# Mutating a minibinder against TonB

## The starting design

The starting design is a 93-residue minibinder that rests its second and third helices against the energy transducer TonB from Micrococcaceae. All structures here are predicted, and every binding outcome is computed from them rather than measured.

Target sequence: MTTLTTAAEQAPERTPALTVTAVPATLPPLDSAAGSILGLASRESRSQQHPAWAPRQRPLDETTTTERAQAERRREEERHVRSLARIVALACVEAELGLRPARQLSAWLDLATYQKMIRRADLAQRIRATRTDGPAAAPKALGARACRLGPEAYEASATVQLPDRARAMALRIEKHRNGWKVTALELG

Starting binder sequence: MTRFEEAQAEYRAVKAEFERVVRENPRVRLSEQAELVKAQLIGVLRMGDEILDRAEGWSPAQKEELAQLMEDNVRQTRETLAAFKRAVEEAKR

Helix 2 supplies most of the interface. Near its beginning, binder Q33 and L36 lie against target V23, with L36 also reaching target loop residue L27, and binder Q40 hydrogen-bonds to the backbone of target A22. Further along, binder V44 meets target A107, while binder M47 sits among target S106, D110, L111 and Y114.

Binder E50, I51 and R54 gather around L111, a helical residue of the target. E50 also hydrogen-bonds to that leucine's backbone and forms a salt bridge with target K181, while lying close to the like charge of target D110. Binder R46 leans on target K181 and hydrogen-bonds to the backbone of target loop residue N178.

On helix 3, binder L69 touches target Q115. Target R103 makes a hydrogen bond with binder Q76 and a salt bridge with binder E79. Each design below mutates the binder and is compared with the parent sequence, meaning the best design up to that point.

## Design 1: L36S+Q40M

With L36S+Q40M, this binder is predicted to hold the target far more loosely. Serine removes the hydrophobic side chain that covers target V23 and L27, and methionine cannot reproduce the glutamine's hydrogen bond to the backbone of target A22. Either loss on helix 2 could matter, but the mutations come together and the variant has no reliable placement on the target. The starting design remains the parent sequence.

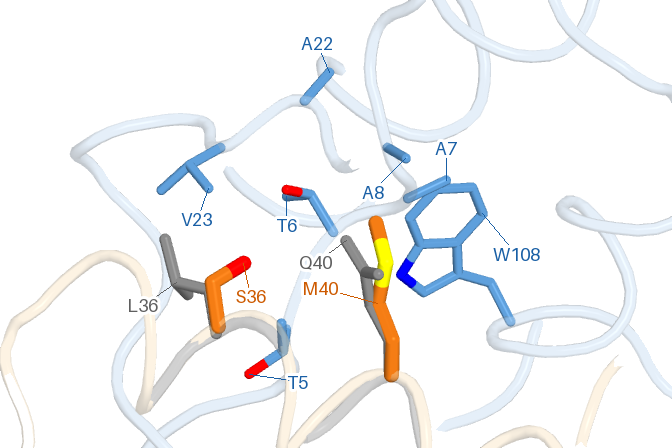
L36S+Q40M is laid onto the earlier pose near target A22, V23 and W108, with old side chains in gray, new ones in orange and target residues in blue. In every panel, a dashed line is a polar contact in that particular model; the text goes by what most predictions agree on, which may be fewer bonds.

## Design 2: V37I

The computed binding call for V37I is a gain. Neither valine nor isoleucine at this helix 2 position keeps a consistent contact with the target, so direct contacts do not explain it. The binder shifts, bringing its R75 against target R103 and taking its L36 off target V23. The added methyl group may act indirectly, by altering how the helix sits. V37I is carried forward.

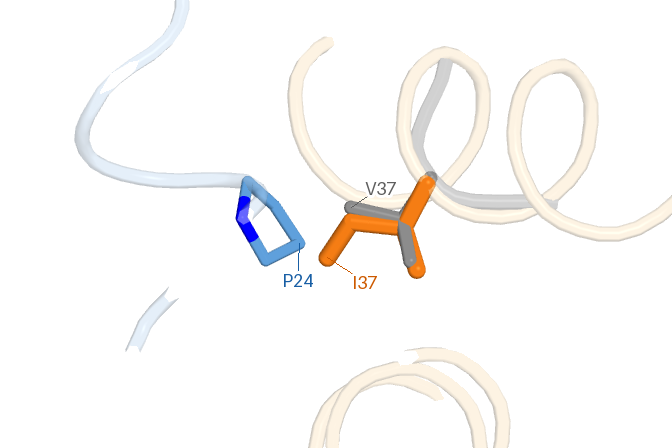
V37I is shown near target P24, with the old binder laid onto the new pose.

## Design 3: L69S

Once L69S is made, the modeled interaction with the target is severely undermined. In the parent sequence, this helix 3 leucine rests against target Y114 and Q115. The variant adopts a different pose, in which the serine only grazes target C147. A small polar side chain probably cannot replace the leucine's nonpolar packing, which may hold helix 3 in place. L69 stays.

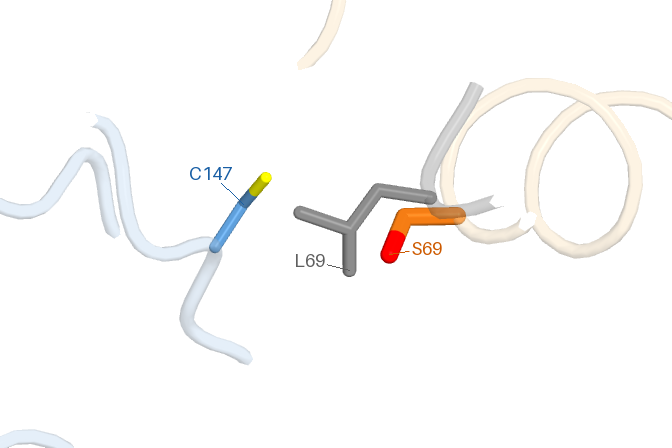
L69S is shown with target C147, the old binder overlaid on the new pose.

## Design 4: R54K+R75A

Predicted binding to the target after R54K+R75A is greatly improved. On helix 2 of the parent sequence, R54 lies against target L111 and hydrogen-bonds to target Q115, and lysine keeps only the packing. On helix 3, R75 presses its positive charge close to target R103, whereas alanine hardly reaches that residue. As the pose adjusts, binder Q40 settles against target A107 and W108.

Relief of the repulsion between arginines is a plausible reason, although neither mutation is tested alone. Both enter the parent sequence.

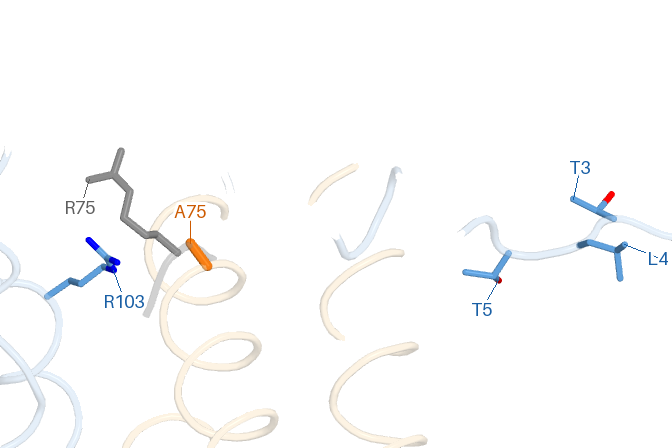
R75A is shown with target R103, T3, L4 and T5.

## Design 5: R46D

With R46D introduced, the binder's predicted affinity for the target rises. The arginine on helix 2 lies against target K181, another positive side chain. Aspartate instead meets the target loop at R177 and N178, hydrogen-bonding to both the backbone and the side chain of N178. In the shifted pose, the backbone of binder G43 bonds to target K181, and binder E50 bonds to target H176 while coming near the like charge of target D110.

A short acidic residue likely suits this basic patch better than a long basic one. R46D is carried forward.

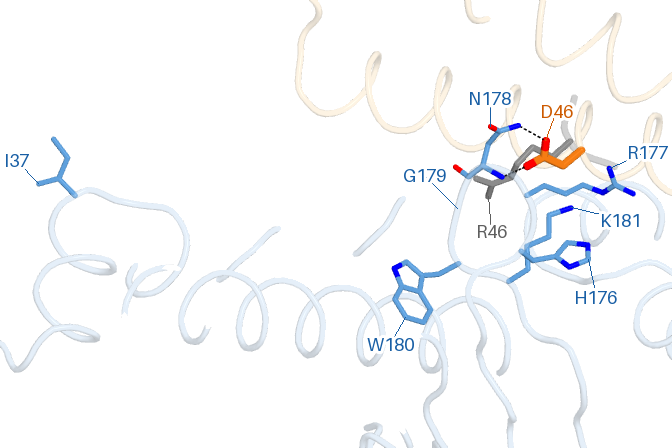
R46D is shown beside target H176, R177, N178 and K181.

## Design 6: I51V

The mutation modeled here is I51V, and it appears to impair binding. Both side chains contact target L111 from helix 2, but valine is a carbon smaller and may cover the leucine less fully. The binder moves so that its L36 touches target L30 and its I42 touches target N178, evidently without making up the difference. The parent sequence keeps I51.

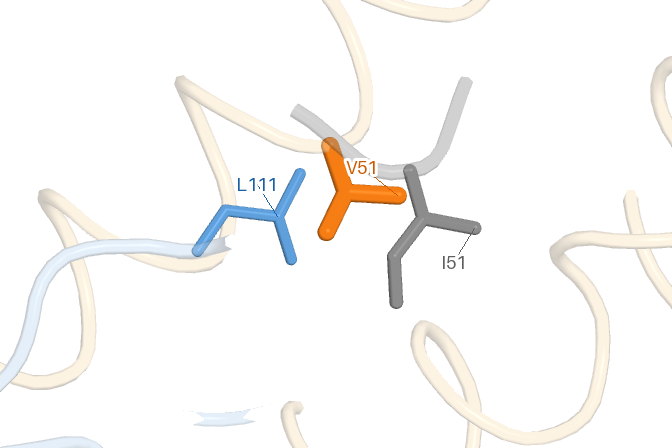
I51V is shown next to target L111.

## Design 7: G43W

As for G43W, the binder is expected to bind much more loosely with it. Glycine has no side chain, and at this point in helix 2 its backbone hydrogen-bonds to target K181. Tryptophan reaches target P29, A107, W108 and K181, but the pose changes around it. Binder Q40 leaves target W108, and binder D46 loses its bond to the backbone of target N178, though it gains a salt bridge with target R177.

The large ring probably prevents the close approach that glycine allows, so its added contacts come at the expense of the surrounding fit. G43 is retained.

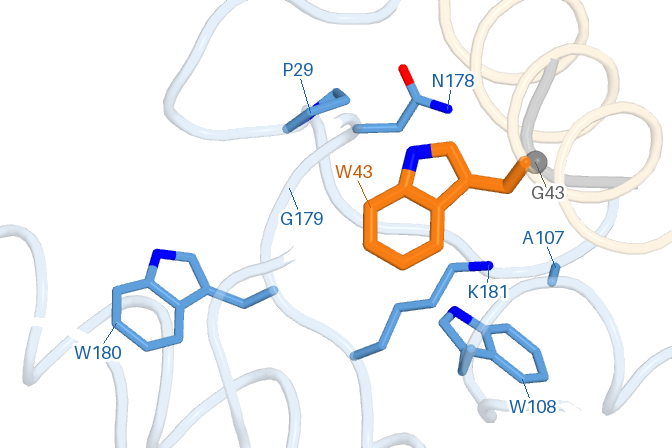
G43W is shown among target P29, A107, W108 and K181, with the old binder laid onto the new pose.

## Design 8: E50F

The predicted binding call for E50F is a large loss. This helix 2 glutamate sits near the negative charge of target D110, but it also hydrogen-bonds to target H176 and the backbone of target L111. Phenylalanine can make neither bond, and no dependable pose emerges for the variant. The polar bonds seem to be worth more than any relief from repulsion, and the ring may also fit poorly. The mutation is dropped.

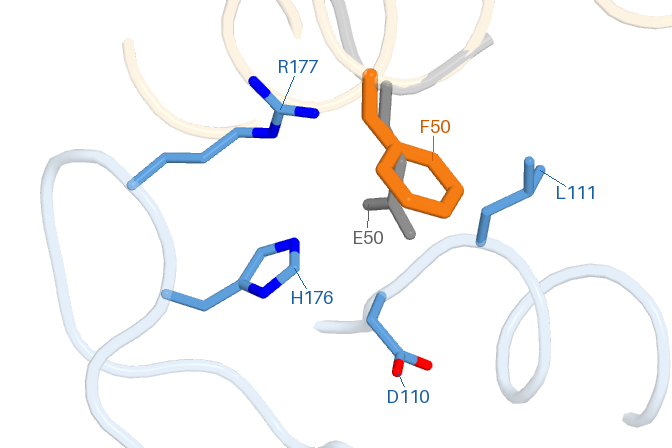
E50F is overlaid on the earlier pose beside target D110, L111, H176 and R177.

## Design 9: V44F+D49H

Once V44F+D49H is made, the computed interaction is weakened. Both sites lie on helix 2. Where valine touches only target A107, phenylalanine also reaches target L27, Q104 and S106. Histidine lies against target R177 and hydrogen-bonds to it, whereas the aspartate scarcely meets it.

The binder shifts, and its D46 gains salt bridges to target R177 and K181. However, binder G43 loses its backbone bond to target K181, and binder Q40 comes off target A107. Disturbing that close fit may outweigh the additions, but the cost cannot be assigned to either mutation. Neither is kept.

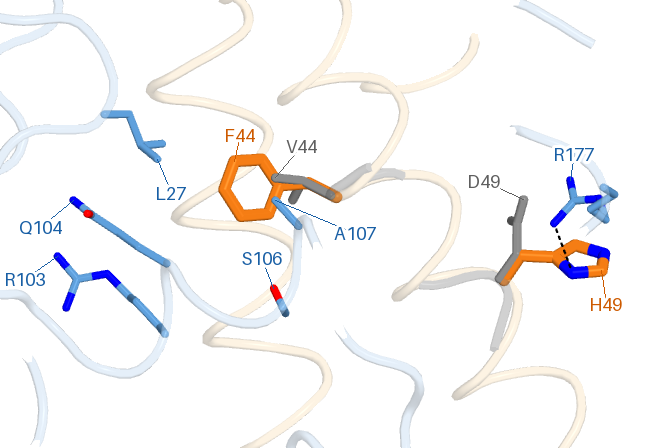
V44F+D49H is shown with target L27, Q104, S106, A107 and R177, the old binder laid onto the new pose.

## Design 10: E79R

Binding after E79R is predicted to be reduced. The mutation reverses a charge on helix 3, replacing the salt bridge to target R103 with a close approach between positive side chains. Binder Q76 also loses its hydrogen bond to target R103 as the pose moves. Repulsion is a reasonable explanation, and the parent sequence keeps E79.

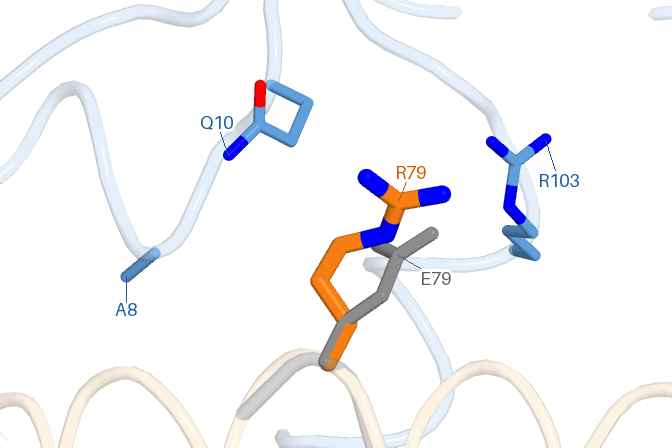
E79R is shown near target R103, A8 and Q10, with the old binder overlaid on the new pose.

## Design 11: Q33Y+G43F

With Q33Y+G43F introduced, the modeled affinity falls sharply. On helix 2 of the parent sequence, Q33 only brushes target P24, while the G43 backbone bonds to target K181. The variant cannot be placed with confidence, so its contacts are unknown. Crowding at binder position 43 would agree with the G43W result, although a contribution from the tyrosine cannot be excluded. Both mutations are discarded.

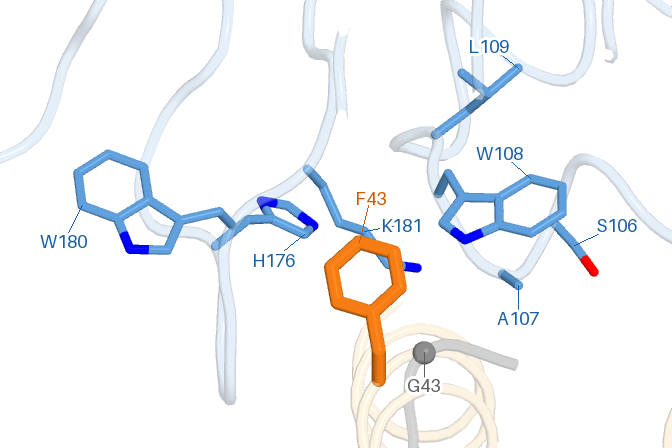
G43F is laid onto the earlier pose among target S106, A107, W108 and K181.

## Design 12: K54M

Modeling K54M suggests that it greatly impairs binding. Methionine rests against target L111 from helix 2, as lysine does, and although the pose shifts, the contacts do not account for so large a change. The side chains have similar reach, which points to the lost charge or polarity as a possible cause. K54 stays in the parent sequence.

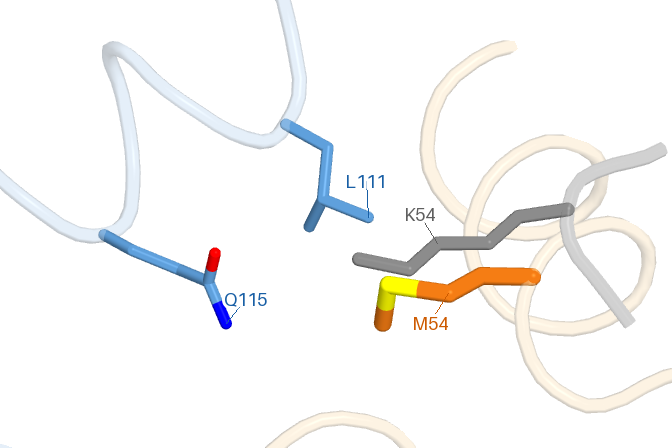
K54M is shown with target L111 and Q115.

## Design 13: K54L

Carrying K54L, this binder is predicted to bind far more loosely. Leucine also keeps the contact with target L111. In the shifted pose, binder D46 loses its packing against target N178 and its bond to that residue's backbone, while binder I42 moves against it. Since methionine and leucine both fare badly, hydrophobic contact alone seems insufficient here, and lysine's charged tip may help set the pose. K54L is not kept.

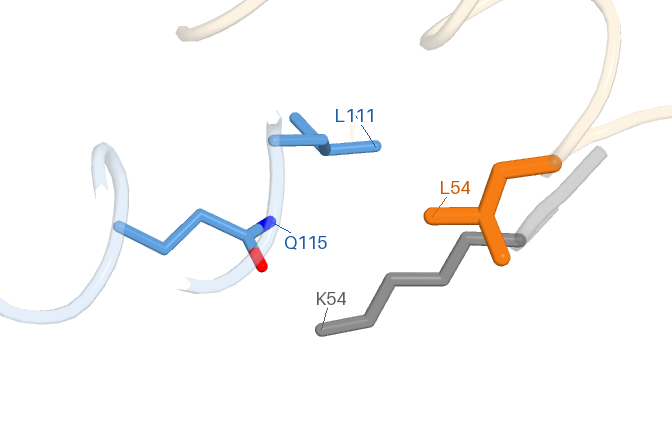
K54L is shown beside target L111 and Q115.

## Design 14: E79W

The computed binding call for E79W is essentially no change. Tryptophan finds no lasting target contact from helix 3, so the salt bridge to target R103 disappears, as does the hydrogen bond from binder Q76 to that arginine. E79R loses the same interactions and fares worse than the parent sequence. The comparison suggests that these bonds are dispensable and that the added positive charge is what costs. The parent sequence is unchanged.

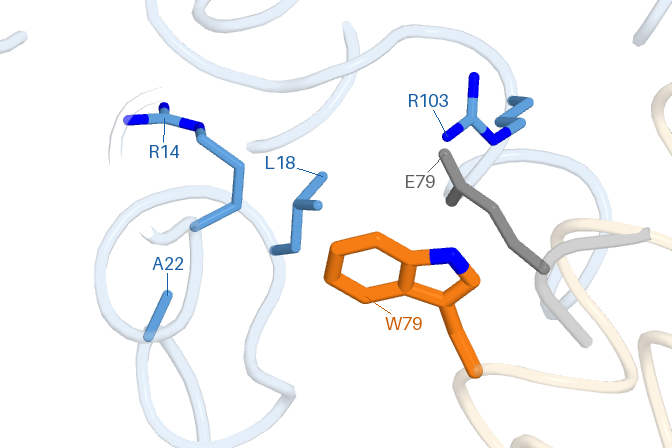
E79W is shown with target R14, L18, A22 and R103.

## Design 15: E32V

Once E32V is made, the predicted interaction is preserved at about the level of the parent sequence. Neither side chain at this early helix 2 position engages the target consistently, which may be why the switch from acidic to hydrophobic matters little. Binder E50 picks up a contact with target R177, with no evident benefit. The mutation is not carried forward.

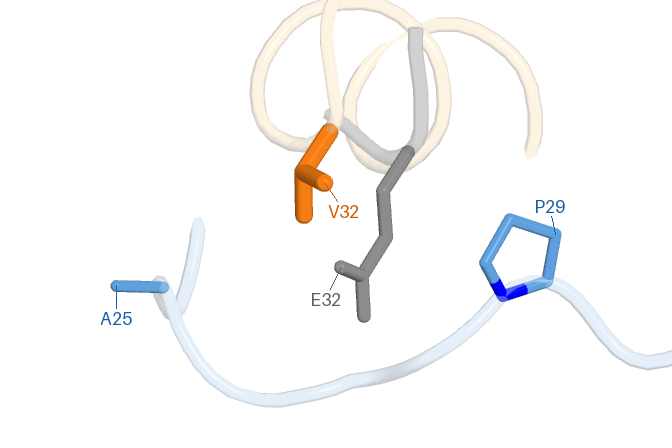
E32V is shown near target A25 and P29.

## Design 16: D49E

Computed binding to the target after D49E is greatly reduced. The helix 2 aspartate makes only glancing contact with target R177, and glutamate keeps the charge while adding a methylene group. Even so, the variant has no trustworthy pose. The contacts do not explain this result, which shows that a conservative mutation can still have a large predicted effect. D49 is retained.

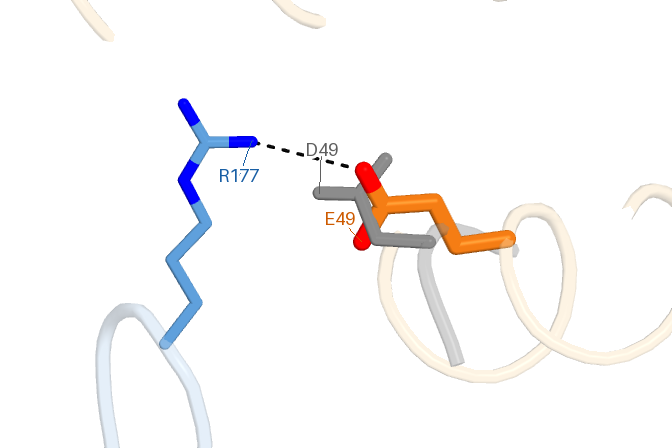
D49E is shown with target R177.

## Design 17: Q40N+Q76K

With Q40N+Q76K introduced, the expected affinity drops steeply. On helix 2, Q40 fits against target A107 and W108, whereas the shorter asparagine only skims them and target L27. On helix 3, Q76 lies against target R103 and Q104 and hydrogen-bonds to the arginine. Lysine there makes only faint contact with target T26, Q104 and S106 in a shifted pose.

Lost reach at one site and a positive charge near target R103 at the other could both contribute, and this design does not separate them. Neither mutation is kept.

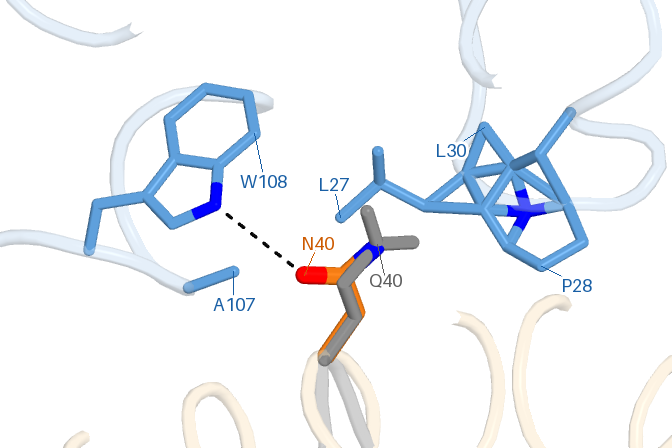
Q40N is shown near target L27, A107 and W108, with the old binder laid onto the new pose.

## The final design

The best design of the series is Design 5, which carries V37I+R46D+R54K+R75A. It is predicted to bind far better than the starting design, and its interface is modeled with confidence.

Final binder sequence: MTRFEEAQAEYRAVKAEFERVVRENPRVRLSEQAELIKAQLIGVLDMGDEILDKAEGWSPAQKEELAQLMEDNVAQTRETLAAFKRAVEEAKR

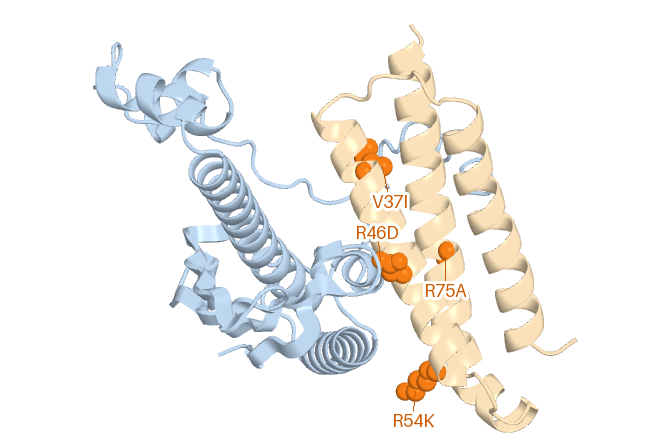
The whole final complex is shown with the target in pale blue, the binder in pale orange and the side chains of V37I+R46D+R54K+R75A as orange spheres.

## What this target wants from a binder

The predictions favor a hydrophobic center around target L111 and Y114, supplied by binder M47, I51 and L69. Shrinking I51 to valine or L69 to serine lowers predicted binding, while the role of M47 is inferred from its contacts alone. At the edge of this patch, binder position 54 does much better with lysine than with methionine or leucine.

Facing the target stretch from H176 to K181, the predictions favor acidic side chains that can accept hydrogen bonds. Binder D46 engages target N178, binder E50 links target H176 with the backbone of target L111, and binder D53 forms a salt bridge with target R177. Nearby, binder position 49 prefers aspartate to glutamate, for reasons that remain unclear.

The middle of helix 2 appears to need a close fit. The favored arrangement has binder G43 bonding through its backbone to target K181, binder Q40 against target A107 and W108, and binder V44 against target A107. Every design with an aromatic residue at binder position 43 or 44 fares worse, though only G43W is tested alone. Toward the start of the helix, binder L36 covers target L27, and isoleucine at binder position 37 seems to help indirectly.

Around target R103, the predictions favor neutral or acidic binder residues, as in A75, Q76 and E79, and avoiding positive charge seems to matter more than keeping the salt bridge. The main things to avoid are therefore basic side chains facing target R103 or K181, bulk at binder G43, loss of the carboxylate at binder E50, and thinner packing around target L111.